Side-chain replacements in a minibinder against a bacterial glyoxalase-family protein

The surface covered by the binder consisted of two alanine-rich helical stretches, an adjoining loop and part of a strand, with histidine and arginine side chains among the nonpolar ones. It belonged to a bacterial glyoxalase/bleomycin resistance protein/dioxygenase. The binder, 69 residues long, faced it with its second and third helices and the loop between them.

Target sequence: MDEQPYAAAITFVPVADLHASAVCYGAALGLPLVLDQGGIHIYRVARGGYLGLCQQAAPPIADDRLILTIVTADVDAVYQRLVAAGITTDGPPRENPRYRIYHFFARDPDGYRLEVQRFLHPFDGDERQTR

Starting binder sequence: SDEEEVRRIRKDLLKALKGVGLSEGLANAAEIVVESSSVKHMIALIEIIAVDHPDDEVGRLKRRLEALQ

Predicted structure:
Amino acid sequence: MDEQPYAAAITFVPVADLHASAVCYGAALGLPLVLDQGGIHIYRVARGGYLGLCQQAAPPIADDRLILTIVTADVDAVYQRLVAAGITTDGPPRENPRYRIYHFFARDPDGYRLEVQRFLHPFDGDERQTR
Amino acid sequence: SDEEEVRRIRKDLLKALKGVGLSEGLANAAEIVVESSSVKHMIALIEIIAVDHPDDEVGRLKRRLEALQ
Repeated sequence: MDEQPYAAAITFVPVADLHASAVCYGAALGLPLVLDQGGIHIYRVARGGYLGLCQQAAPPIADDRLILTIVTADVDAVYQRLVAAGITTDGPPRENPRYRIYHFFARDPDGYRLEVQRFLHPFDGDERQTR
Repeated sequence: SDEEEVRRIRKDLLKALKGVGLSEGLANAAEIVVESSSVKHMIALIEIIAVDHPDDEVGRLKRRLEALQ
């Protein structure tokens, strides 16, 4: 069993509307809401990994240098739910043979880049994709 | 009034969604959105739910919300 020096990592991003974010992250992506502090919501993305959303009236424009990547076996199902939510995507999931992944990109309600993918090779961090 | 109709729809929608068997994440999102968000966000939530949990009563509630747009 590997020891980790830290219990968790949280990425915080500003958002304009926590309700719009809940449609995307809570409903379409299926992430559990693990903390609600009024103007802050924290979603559990994975064991030890969290996304924190800070509501601001005029948040900064999303930075295209950052990609929020979710790794799952269920790429097609997530795609269907994001499309149903009216989330912009770059088309249906497809393979990328350079990186050996099956994936697509989307833009969340604030314009942050989302990637939903699975690895087509062994990856120790995603046991649901073994084999 | 439209505000009274929205309040009735929120109540009816929360009740209808309890019978649908939603996953934890979807149930959390539904509570956040249905209790206090816009008509637009409630419609988007219903669209997402319908992908895996089609339901006639939830569909009727969607049409009631759309009539307020």

Nothing here was measured; every structure and every effect on binding was predicted. Each step made one replacement in the incumbent, the best binder up to that point, and was judged against it.

Step 1. Ile48→Tyr was predicted to destabilize the complex. On the binder's third helix, isoleucine had rested against target Val23, Ala27, Ala28, Arg81 and Ala85, spanning both helical stretches. With tyrosine, no reliable bound arrangement emerged. The ring was probably too large for this space, and the starting design remained the incumbent.

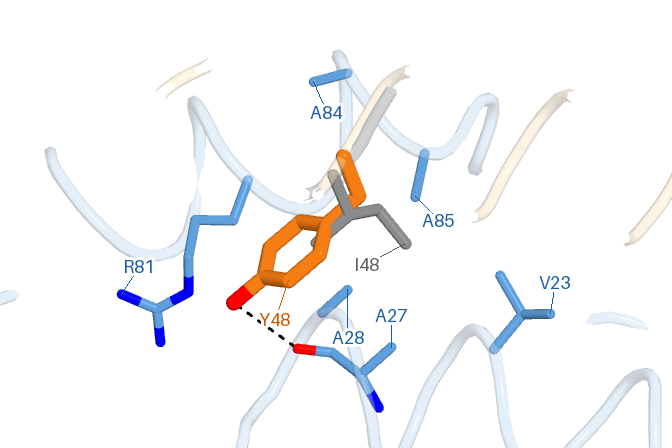
Ile48→Tyr, with the old side chain in gray, the new one in orange, and target residues including Val23, Ala27 and Arg81 in blue. Dashes in these pictures mark polar contacts in a single prediction; the text goes by what most predictions agree on, which may be fewer bonds.

Step 2. His41→Val reduced predicted binding and was set aside. The binder's histidine, on the third helix, had lain against target His19 and Ala20, whereas the valine variant could not be placed with confidence. A short, branched side chain may have been unable to cover the same patch.

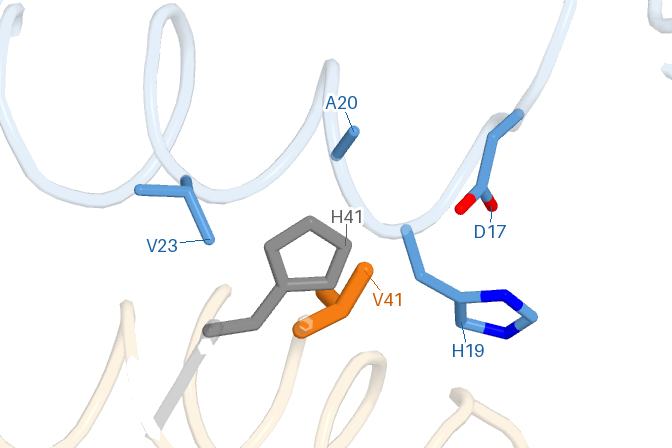
His41→Val beside target Asp17, His19, Ala20 and Val23.

Step 3. Ile48→Phe made the design less likely to bind, by the model. Isoleucine's seat between the target helices again gave way to an uncertain placement. Since phenylalanine lacks tyrosine's hydroxyl, the bulky ring they share was the likelier problem.

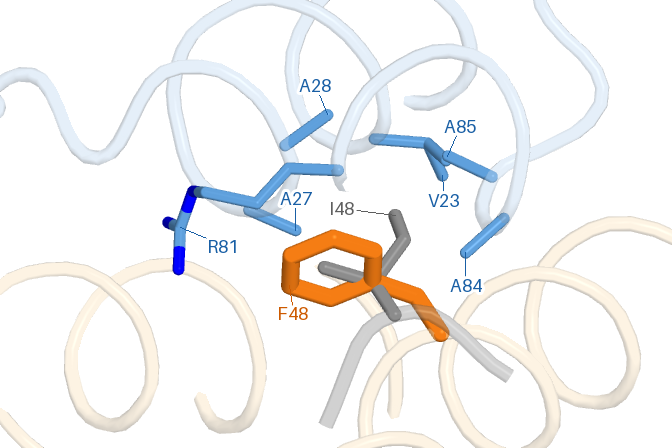
Ile48→Phe among target Val23, Ala27, Ala28, Arg81, Ala84 and Ala85.

Step 4. With Ala29→Tyr, predicted affinity decreased. This alanine on the binder's second helix had sat against target Gly26 and Ala27, and the variant yielded no dependable complex. Glycine and alanine let helices approach closely, so tyrosine plausibly held them apart. Alanine stayed.

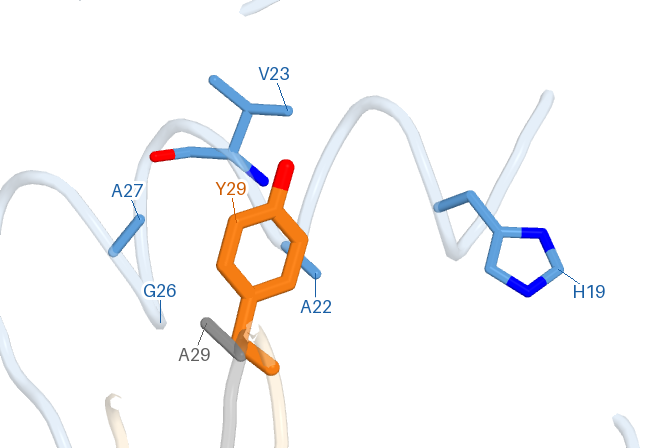
Ala29→Tyr facing target Ala22, Val23, Gly26 and Ala27.

Step 5. Glu47→Arg greatly improved predicted binding and gave a new incumbent. Both side chains leaned from the third helix onto target Ala84. Elsewhere, binder Asn28 gained a hydrogen bond to the backbone of target Leu33. Around target His19, binder Ile32 came into contact, Ser36 traded a hydrogen bond for packing, and Ser37 lost its contact. The charge reversal may have suited the target, which is acidic overall, or helped the binder settle differently.

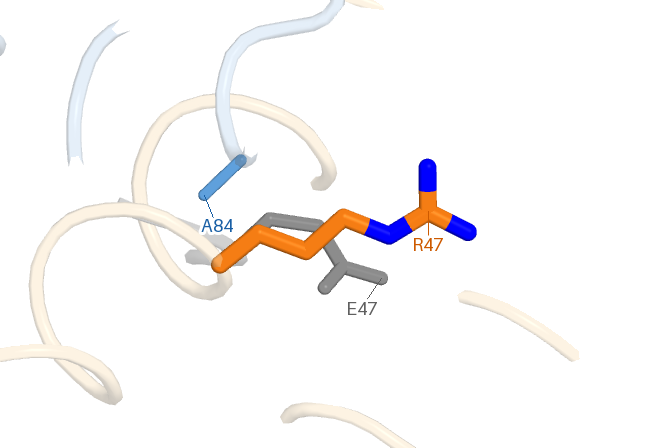
Glu47→Arg next to target Ala84.

Step 6. Val51→Leu left predicted binding essentially unchanged, so valine was retained. Either residue, on the third helix, lay along target Gln80 and Arg81, although the variant lost a contact between binder His41 and target Val23. The site apparently had room for an extra carbon but gained nothing from it.

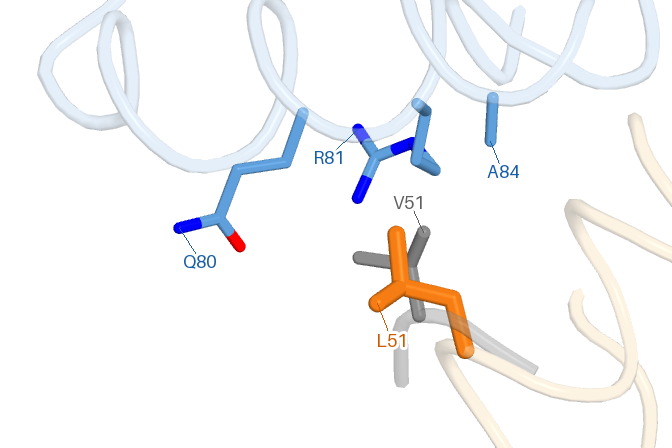
Val51→Leu alongside target Gln80, Arg81 and Ala84.

Step 7. Arg47→Ile was predicted to be very harmful, and arginine stayed. Isoleucine still met target Ala84, and binder Val33 and Ser37 gained contacts with target Val23 and His19, respectively. However, binder Glu24 left target Pro32, and binder Asn28 lost both its packing and its hydrogen bond with target Leu33. Glutamate, arginine and isoleucine all reached Ala84, so arginine's advantage more likely lay in its charge or in indirect support of these loop contacts.

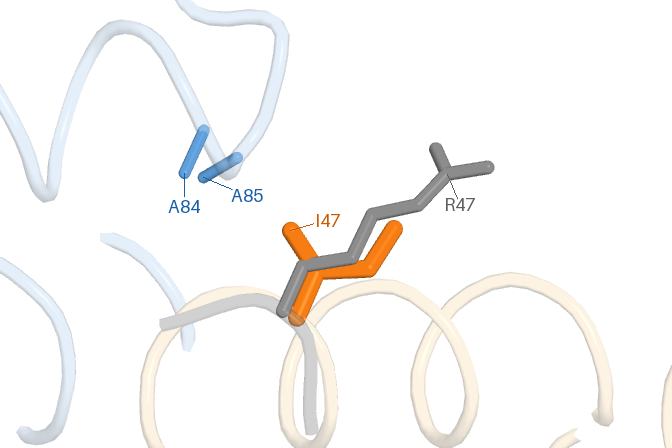
Arg47→Ile near target Ala84 and Ala85.

Step 8. Leu26→Phe was predicted to be harmless but offered no clear gain, and it was not kept. Like leucine, phenylalanine on the second helix touched target Ala27. It added a hydrogen bond between its own backbone and that of target Gly26, while binder Ala29 reached target Ala22. Extra contacts thus did not guarantee a better design.

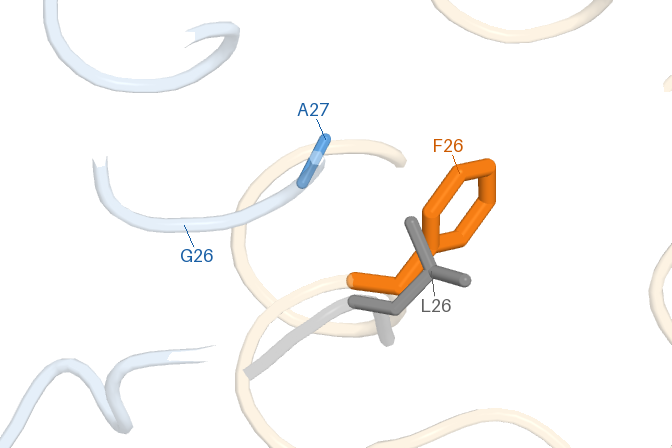
Leu26→Phe opposite target Gly26 and Ala27.

Step 9. Predicted affinity increased with Ser37→Gly, which was carried forward. In the loop between the binder's second and third helices, serine had no persistent target contact in the incumbent, and glycine only grazed target His19. So faint a contact explained little. Glycine's wider range of backbone angles may have eased the turn.

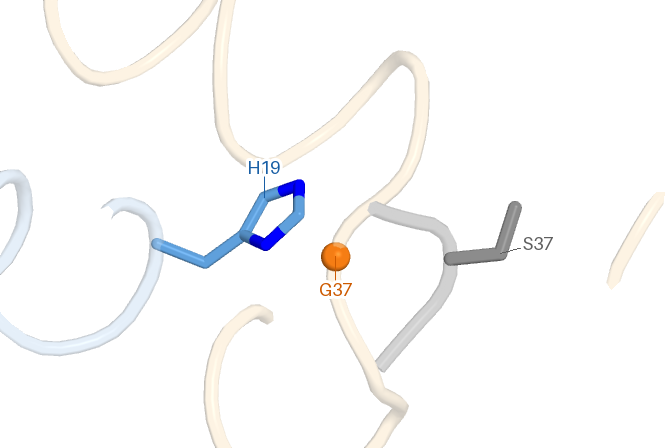
Ser37→Gly near target His19, with the old binder superimposed on the new pose.

Step 10. Val33→Asn sharply reduced predicted binding and was rejected. Valine, on the second helix, had lightly brushed target His19, Ala22 and Val23. Asparagine lay against His19 and hydrogen-bonded to its backbone, and binder Leu45 gained contact with target Val23. The new bond perhaps failed to repay the cost of stripping water from an amide beside a largely nonpolar patch.

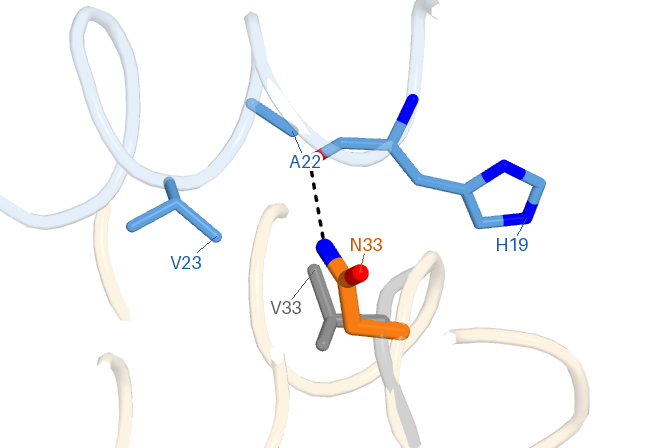
Val33→Asn beside target His19, Ala22 and Val23.

Step 11. Leu26→Glu was predicted to stabilize the complex and became part of the incumbent. Leucine had rested on target Ala27, whereas glutamate merely skimmed target Gly26 and Ala27. Binder His41 also lost contact with target His19, as did binder Ala44 with target Ala85. These losses did not explain the gain, though a charged side chain may have been better suited to a partly exposed position.

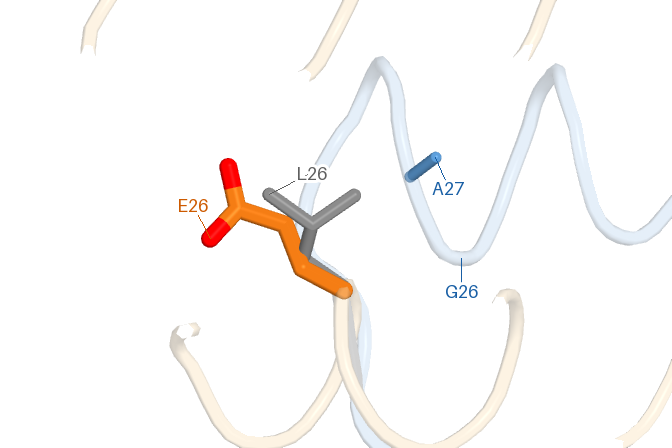
Leu26→Glu next to target Gly26 and Ala27.

Step 12. Ile48→Met lowered predicted affinity and was dropped. Methionine kept isoleucine's contacts with target Ala27, Ala28, Arg81 and Ala85 but missed Val23. Binder Arg47 parted from target Ala84, and binder Val51 from target Arg81, suggesting that the longer side chain disturbed the seating of the third helix. A new salt bridge from binder Glu26 to target Arg81 and renewed contact between binder His41 and target His19 did not compensate.

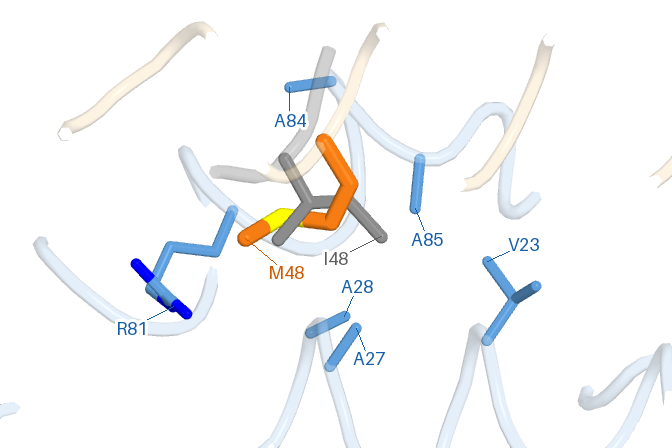
Ile48→Met among target Val23, Ala27, Ala28, Arg81, Ala84 and Ala85.

Step 13. By the model, Gly37→Ile made the design far less likely to bind. Glycine's faint touch on target His19 vanished, and isoleucine found no lasting partner. Binder Ser36, which by then hydrogen-bonded to His19 through both backbone and side chain, was left simply resting on it, joined by binder His41. A branched residue probably restricted the loop shape that those bonds needed. Glycine was retained.

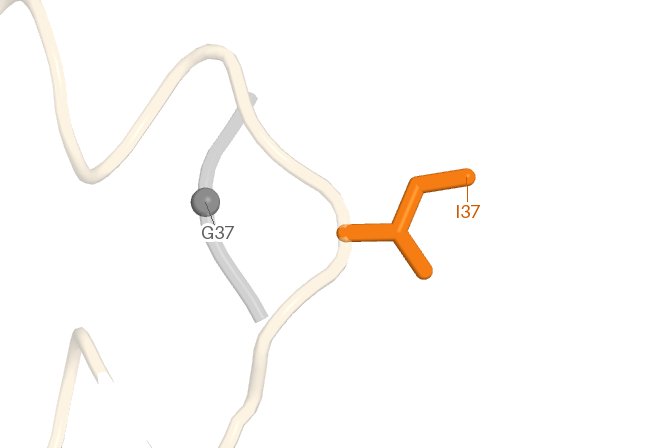
Gly37→Ile, with the old binder superimposed on the new pose and no target residue near enough to draw.

Step 14. Val6→Glu made no appreciable difference to predicted binding and was not adopted. The position lay on the binder's first helix, where neither residue made sustained contact with the target, consistent with the neutral result.

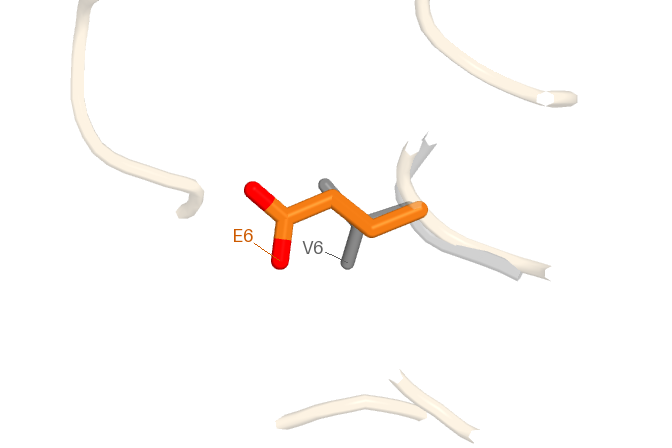
Val6→Glu, with no target residue close enough to show.

Step 15. Val33→Tyr was predicted to destabilize the complex severely. Valine had fitted lightly against target His19, Ala22 and Val23, but the tyrosine variant had no trustworthy placement. Together with the asparagine result, this suggested a need for a compact, nonpolar side chain, and valine stayed.

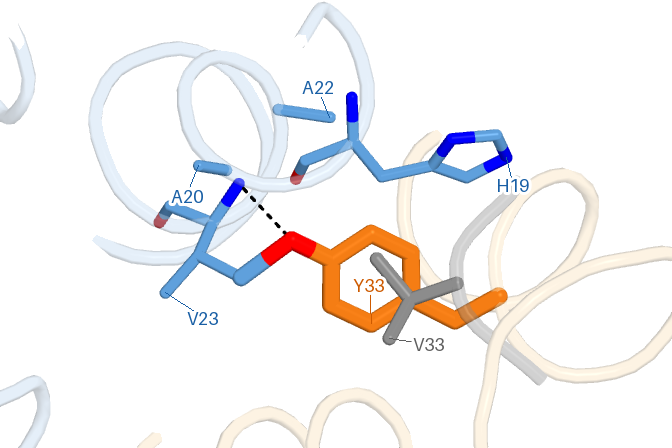
Val33→Tyr facing target His19, Ala20, Ala22 and Val23.

Step 16. After Ala44→Ser, predicted affinity was about the same, and the incumbent stood. Both small residues on the third helix made only glancing contact with target Val23 and Ala85. The salt bridge between binder Glu26 and target Arg81 appeared here too, again without a net benefit.

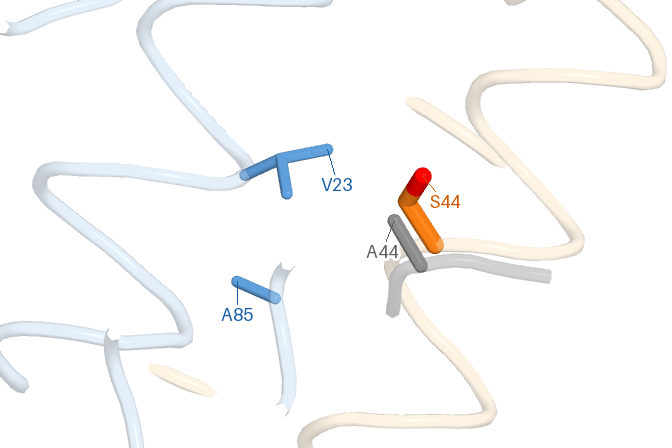
Ala44→Ser near target Val23 and Ala85.

Step 17. Ile48→Ala was predicted to be helpful and was kept. Alanine gave up target Val23 and Arg81 but still nestled against Ala27, Ala28 and Ala85. Meanwhile, binder His41 gained contact with target His19, and binder Val51 with target Gln80. Given that tyrosine, phenylalanine and methionine had all fared worse than isoleucine, the space was probably shallow, and a methyl group let the helix sit more comfortably.

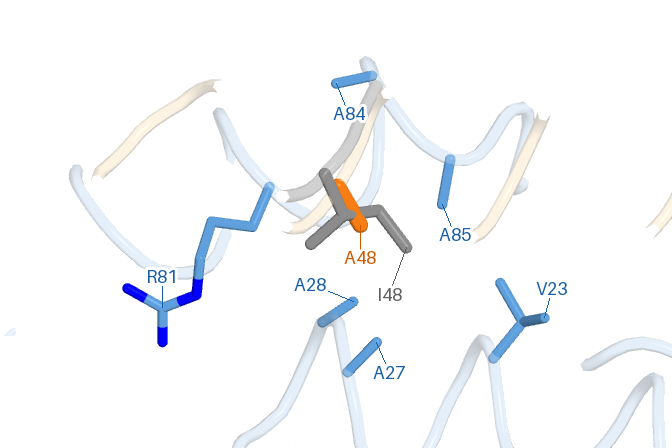
Ile48→Ala among target Val23, Ala27, Ala28, Arg81, Ala84 and Ala85.

Step 18. Glu24→Arg was predicted to be roughly neutral and was not retained. Both residues, on the second helix, lay against target Pro32. Arginine added a hydrogen bond to the backbone of target Leu33 but brought its positive charge close to target Arg44, and the two effects may have cancelled.

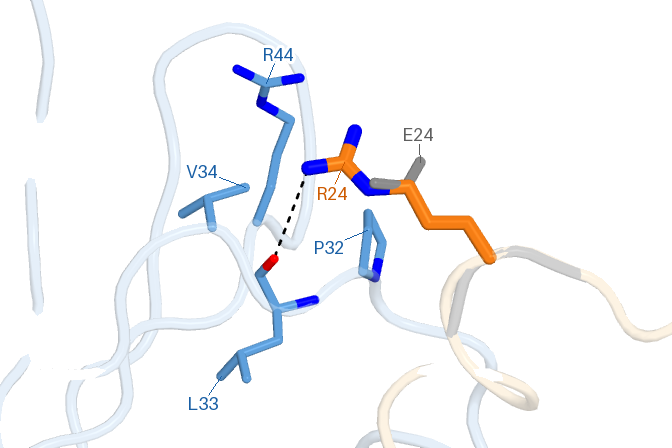
Glu24→Arg beside target Pro32, Leu33, Val34 and Arg44.

The best design overall was that of step 17, carrying Leu26→Glu + Ser37→Gly + Glu47→Arg + Ile48→Ala. Its predicted binding was greatly improved over the start, and its interface was modelled with confidence.

Final binder sequence: SDEEEVRRIRKDLLKALKGVGLSEGEANAAEIVVESGSVKHMIALIRAIAVDHPDDEVGRLKRRLEALQ

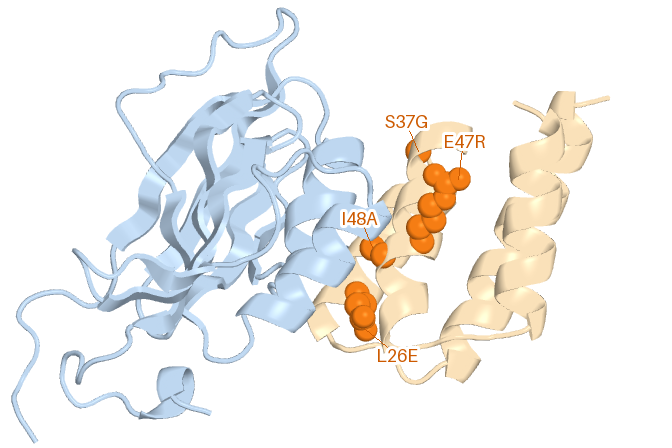
The whole final complex, with the target in pale blue, the binder in pale orange, and side chains that differ from the start as orange spheres.

Against this target, the predictions favored small nonpolar side chains at the center of the interface: binder Ala29 on target Ala22, Gly26 and Ala27, and binder Ala48 on target Ala27, Ala28 and Ala85. Around target His19, they favored packing by binder Ile32, Val33 and His41 and hydrogen bonds from Ser36, with a flexible glycine at 37. Binder Glu24 and Asn28 held the target loop at Pro32 and Leu33. On the other side, binder Arg47 met target Ala84, binder Val51 covered target Gln80 and Arg81, and binder Asp52 formed a salt bridge with that arginine. Binder positions 28, 32, 36 and 52 were never varied, so their roles rested on modelled contacts alone.

Among the binder residues tried, the predictions strongly preferred arginine at 47, preferred glutamate to leucine at 26, and tolerated the changes at 6, 24, 44 and 51. They argued against aromatic rings at 29, 33 and 48, methionine at 48, a polar amide at 33, valine at 41, and isoleucine at 37 or 47.